The target is an acyl carrier protein from Actinomycetes.

Target sequence: MSTDMGTDVGTDVLKDIVGMLVDVVGEDFLLDLDVGLDTTFNEDLALESIEFVALAEKLQRRYGERVEFAAFIAGMDLDQIMRMTVGDLVRHVESRLRPAGL

Starting binder sequence: SKEKTLEELLEEYDKLEKILDEFREDAKKYFKLYKKYSKENPKDPEAETLLEYLDLFFSFYSVFANMGEKTVKKIESKEKSNGKKKKKKKKKK

Computed backbone of the complex, before any changes:
Amino acid sequence: MSTDMGTDVGTDVLKDIVGMLVDVVGEDFLLDLDVGLDTTFNEDLALESIEFVALAEKLQRRYGERVEFAAFIAGMDLDQIMRMTVGDLVRHVESRLRPAGL
Amino acid sequence: SKEKTLEELLEEYDKLEKILDEFREDAKKYFKLYKKYSKENPKDPEAETLLEYLDLFFSFYSVFANMGEKTVKKIESKEKSNGKKKKKKKKKK
């Protein structure tokens, strides 16, 4: 019943997302930022539209269709999106990867 | 549930319009690339990736376009509440 065979998924989501951000914005940009759960996508990372799309594509390739970034932000208003953090995304991905209680 | 002023709503709409323009322009660029790669090699893996990007641009555009529609409705409602239309009502004598 358990899906504990996916142990690297639940413990490594932040690491995976940071790795995706390195691919999207470059390692040099992130060296001084010290990316963590409170890092914001808009103010701290300053992602542009193509960088959001690139991140969204990487999320779909890594986690599948259960993790749709556009659907995640569709539930937010603009103010929430402007304040959105890496931690918000990590928690969303973790919630979509958890077994549904089966 | 804080009520935004008309000026704040207009600023919000301006931000949304700029976001929409950015996604639209990028989508145009990626659509041209998609047509080029799919025409030259229909099974090109790059064409598949470009299609995934296009779907994502469209999805994000739709999200922000929906927000813009809601913001316009709030602007229209605020203008009615401020009585701009009522203050322009002419007296007939």

All structures and binding outcomes here are computed predictions, not measurements.

The first mutant combines p.Glu12Met and p.Tyr30Trp, which presumably make the binder far inferior to the starting design. In that design, the binder's first helix sets Glu12 against target Leu78 and Tyr30 against target Ile50. The mutant cannot be placed reliably on the target, so its contacts are unknown. The larger tryptophan may fit poorly, but either mutation could be responsible. Both are dropped.

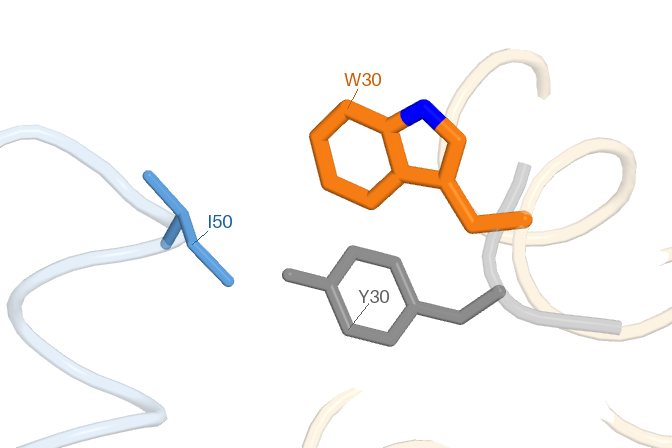
p.Tyr30Trp laid onto the earlier design's pose beside target Ile50, with the old side chain gray, the new one orange and the target blue. These views use one predicted model apiece and draw its polar contacts as dashes; the text goes by what most predictions agree on, which may be fewer bonds.

For p.Glu12Asp, p.Lys29Phe and p.Glu52Arg, predicted binding is higher. On the binder's second helix, Glu52 faced the like charge of target Glu57, whereas Arg52 forms a salt bridge with it. That reversal plausibly helps, although it brings a positive charge near target Arg61. Binder Asp12 stays against target Leu78 and lies near the like-charged target Asp79, while position 29 makes no consistent contact. All three mutations are carried forward.

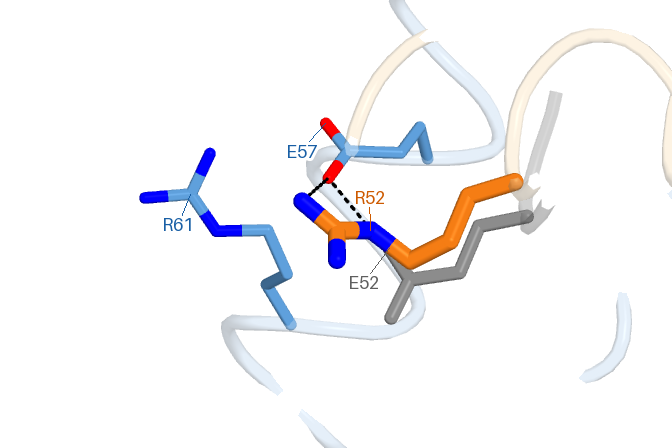
p.Glu52Arg with target Glu57 and Arg61.

What p.Leu10Ala, p.Lys15Ile and p.Phe57Ala do, in the model, is boost binding. Binder position 10 is off the interface, and Ile15 offers target Leu78 a more hydrophobic neighbor than lysine did. Binder Phe57 covered target Ser49, Ile50 and Val53, but alanine only grazes Val53. Binder Phe23 now reaches that valine and Asp26 hydrogen-bonds to the backbone of target Ile50, while binder Glu22 and Tyr30 lose contacts. Removing the ring may let the first helix settle differently. This mutant becomes the best design so far.

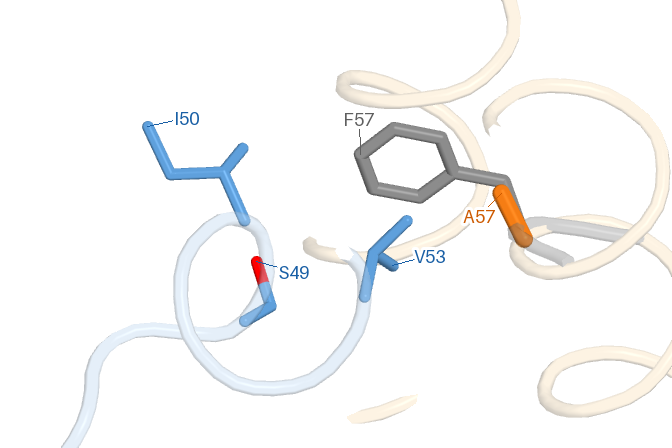
p.Phe57Ala with target Ser49, Ile50 and Val53.

The predicted binding call for p.Lys4Arg, p.Leu16Trp and p.Arg52Gln is a large loss. Binder Arg4, in a loop, does not keep the lysine's salt bridge to target Asp79, and neutral Gln52 gives up the one to target Glu57. Binder Trp16 extends from target Leu78 to Ile81, but that added reach may not offset the lost charge pairs. None is kept.

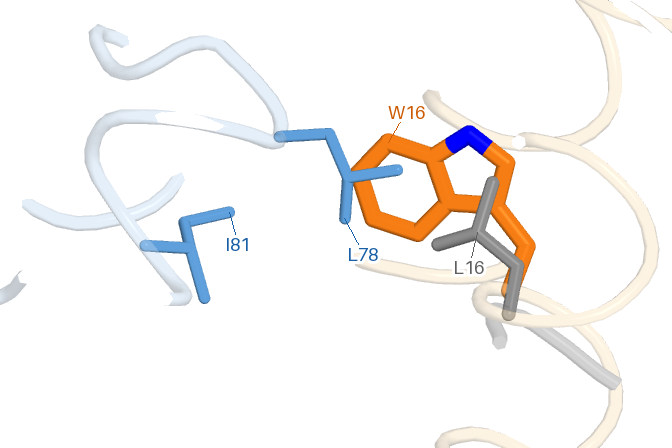
p.Leu16Trp with target Leu78 and Ile81.

In terms of predicted binding, p.Asp12Lys and p.Leu56Thr leave the binder far inferior to the best design so far. Binder Lys12 still touches target Leu78 and removes the like-charge pairing with Asp79, which looks harmless. Binder Leu56, however, spanned target Val53, Ala56 and Glu57, and the shorter, more polar threonine reaches only Val53. Thinner packing at the center of the interface is the likelier cause. The mutant is discarded.

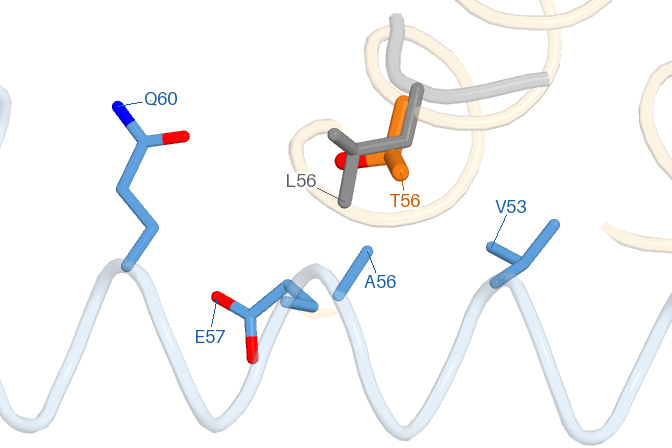
p.Leu56Thr with target Val53, Ala56, Glu57 and Gln60.

For p.Tyr13Phe, p.Tyr30His and p.Met67Lys, computed binding is lower. Binder position 13 stays clear of the target, and His30 meets target Ile50 where the tyrosine met Val53. Binder Lys67 keeps the methionine's contact with target Ile81, rests against Ile73 and Ala74, and hydrogen-bonds to the backbone of Ile73, Ala74 and Met76. Binder Leu56 slips off target Val53. The contacts do not clearly explain the loss, and the set is dropped.

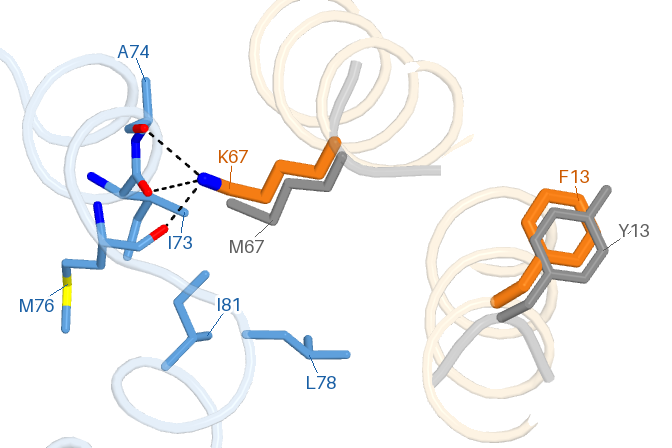
p.Met67Lys and p.Tyr13Phe with target Ile73, Ala74, Met76, Leu78 and Ile81.

What p.Tyr53Arg and p.Met67Lys do is boost predicted binding. Binder Tyr53 lay against target Val53 and Glu57. Arginine keeps those contacts, reaches Ala54 and adds a salt bridge to Glu57, despite the nearby target Lys58. Binder Lys67 makes the same backbone hydrogen bonds as before, at the end of a target helix, where exposed carbonyls suit an ammonium group. The contrast with the previous mutant suggests that Arg53 helps, that the changes at 13 and 30 hurt, or both. The pair is carried forward.

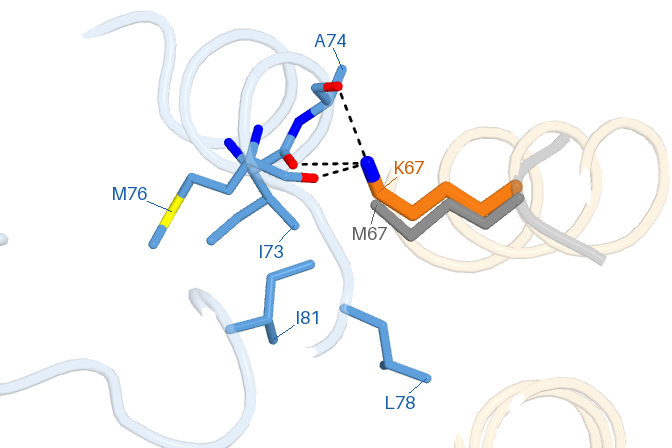
p.Met67Lys with target Ile73, Ala74, Met76, Leu78 and Ile81.

The modelled binding call for p.Asp12Phe and p.Val63Met is a large loss. Binder Val63 fitted against target Ala70, Ile73 and Ala74, and methionine loses Ala70. Binder Phe12 retains target Leu78, but binder Ile15 and Leu16 leave it, and the salt bridge from binder Lys4 to target Asp79 breaks. The bigger side chains may push this end of the interface apart. Neither is kept.

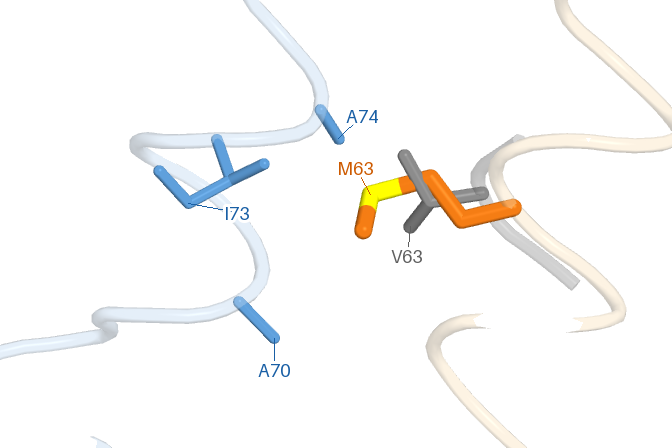
p.Val63Met with target Ala70, Ile73 and Ala74.

As for binding, p.Leu16Phe, p.Leu50His and p.Ser77Lys presumably leave the binder on par with the best design so far. Binder Phe16 meets target Leu78 as leucine did, and binder positions 50 and 77 are off the interface. Binder Lys4 loses its salt bridge and Asp12 no longer sits near target Asp79, so that bridge appears dispensable here. The mutations are not adopted.

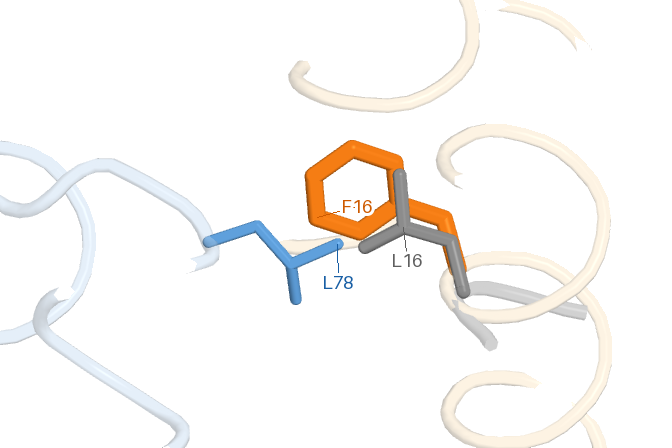
p.Leu16Phe with target Leu78.

For p.Pro45Glu, p.Ser59Ala and p.Lys73Ala, predicted binding is steady. Binder Glu45 gains a salt bridge to target Arg61 where proline had no contact, but an exposed charge pair at the rim may be worth little. Binder position 59 only brushes target Ala70 either way, and binder position 73 makes no lasting contact. The best design so far stands.

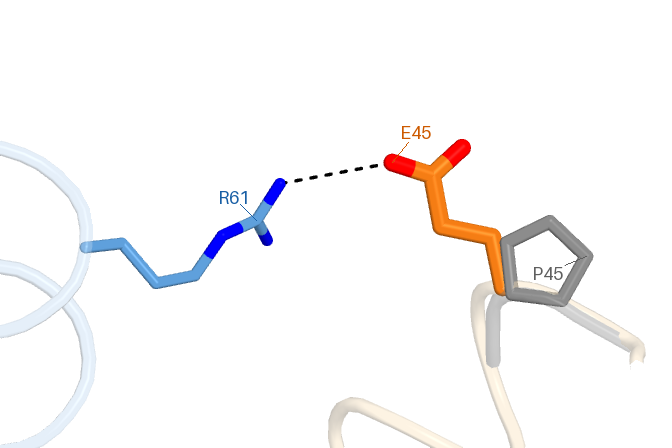
p.Pro45Glu with target Arg61.

What p.Tyr37Glu, p.Pro45Glu and p.Leu50His do is leave modelled binding about as it was. None of these binder positions holds on to the target before or after, and binder Tyr30 loses target Val53 without evident cost. The Glu45 salt bridge does not recur, which suggests it is marginal. Nothing is carried forward.

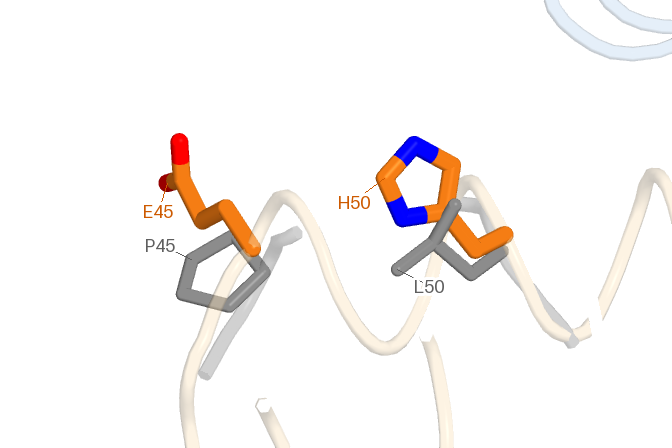
p.Pro45Glu and p.Leu50His, with no target residue close enough to draw.

The predicted binding call for p.Leu50His and p.Asn82Gln is essentially no change. Both sites belong to the binder's second helix, and neither the old nor the new side chains engage the target, which probably explains the tolerance. Neither mutation is adopted.

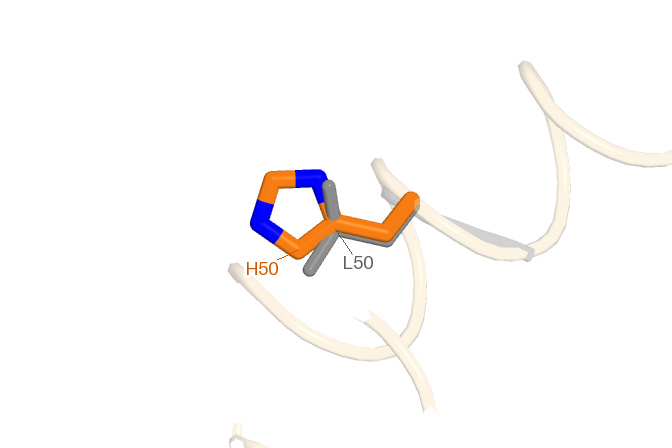
p.Leu50His, with no target residue close enough to draw.

In terms of binding, p.Ile15Val, p.Phe23Gln and p.Leu56Asn are expected to make the binder inferior to the best design so far. Binder Val15 keeps target Leu78 but falls short of Met82, and Gln23 only skims target Ser49 and Val53, which the ring covered. Binder Asn56 trades packing against target Ala56, Glu57 and Gln60 for a hydrogen bond to Gln60. Even with binder Thr49 now bonding to target Arg61, polar contacts seem not to replace the lost hydrophobic surface. The mutant is set aside.

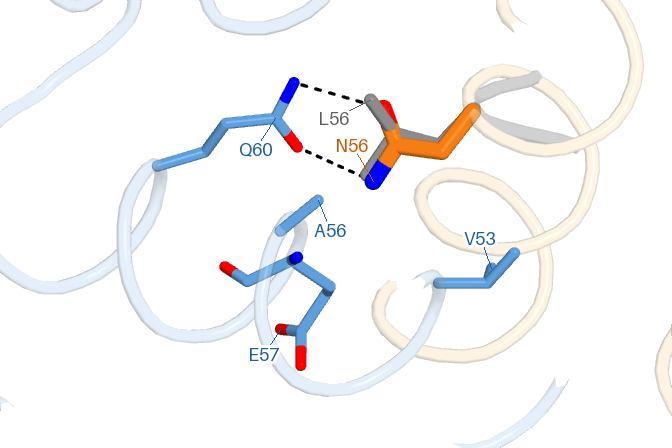
p.Leu56Asn with target Val53, Ala56, Glu57 and Gln60.

For p.Arg53Met, p.Val63Ile and p.Phe64Val, computed binding is lower. Binder Met53 preserves the arginine's packing but cannot form its salt bridge to target Glu57. Binder Ile63 has the same neighbors as valine, while Val64 no longer reaches target Ile73 and Ile81. The missing charge, the missing ring or both could account for the drop. None is kept.

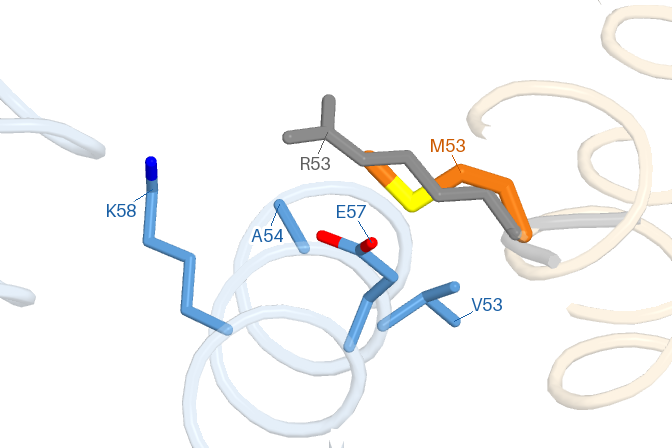
p.Arg53Met with target Val53, Ala54, Glu57 and Lys58.

What p.Glu22His, p.Arg53Ala and p.Ala57Pro do is sharply reduce predicted binding. No dependable bound structure emerges. Binder Glu22 and Ala57 were only lightly in touch with target Ser49 and Val53, respectively. However, alanine at binder position 53 cannot pair with target Glu57, and proline may distort the middle of the binder's second helix. The mutant is discarded.

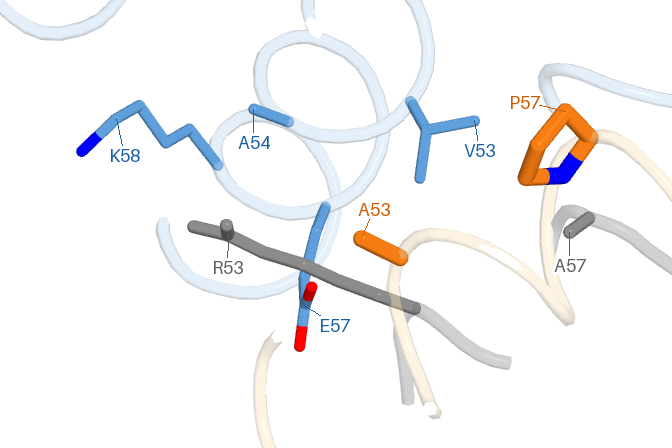
p.Arg53Ala and p.Ala57Pro with target Val53, Ala54, Glu57 and Lys58.

The computed binding call for p.Asn41Asp and p.Lys70Ala is about no change. Binder position 41 lies in the loop between the helices and position 70 on the second helix, and neither engages the target before or after. They are not carried forward.

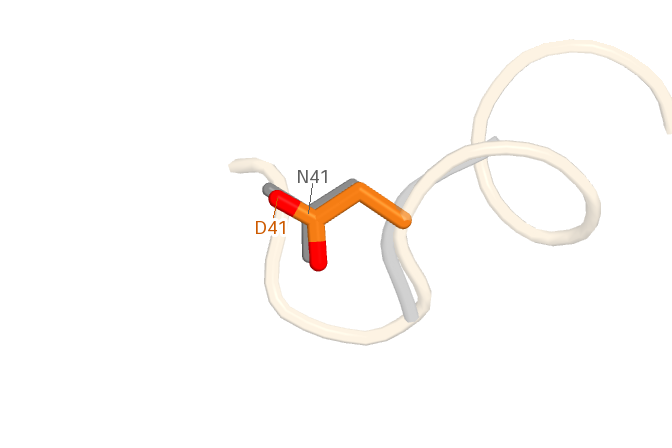
p.Asn41Asp, with no target residue close enough to draw.

The best design overall carries p.Leu10Ala, p.Glu12Asp, p.Lys15Ile, p.Lys29Phe, p.Glu52Arg, p.Tyr53Arg, p.Phe57Ala and p.Met67Lys. It is predicted to bind far better than the starting design, with a confidently modelled interface.

Final binder sequence: SKEKTLEELAEDYDILEKILDEFREDAKFYFKLYKKYSKENPKDPEAETLLRRLDLAFSFYSVFANKGEKTVKKIESKEKSNGKKKKKKKKKK

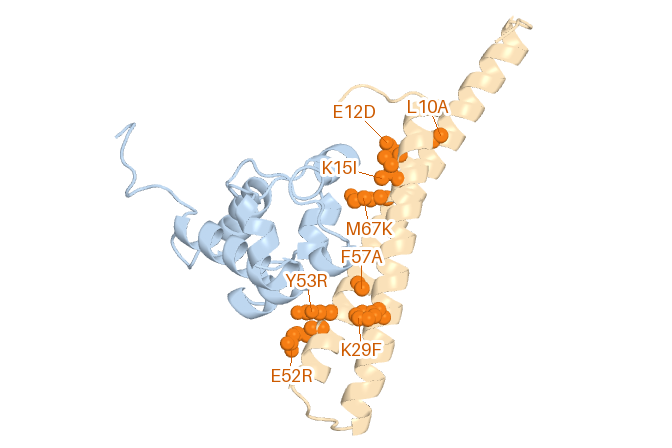
The whole final complex, with the target pale blue, the binder pale orange and the side chains that differ from the start as orange spheres.

The predictions favor a hydrophobic center on the binder's second helix: leucine at 56, compact valine at 63 and phenylalanines at 60 and 64, covering the target surface from Val53 and Ala56 to Ala70, Ile73 and Ile81. Binder Phe60 has the broadest reach, although it was never mutated. Around this center, they favor arginines at binder positions 52 and 53 for target Glu57, a small residue at 57, and a lysine at 67 that bonds to the target backbone. On the first helix, the favored design sets Ile15 and Leu16 against target Leu78, and Phe23, Asp26, Phe29 and Tyr30 around target Ser49, Ile50 and Val53.

Because the mutations came in groups, individual contributions remain inferences. The predictions argue against shorter polar residues at binder positions 23 and 56, losing either arginine or the ring at 64, bulky residues at 12, replacing Tyr30, and proline within the contacting stretch of helix. Changes confined to the rim or away from the interface make little predicted difference.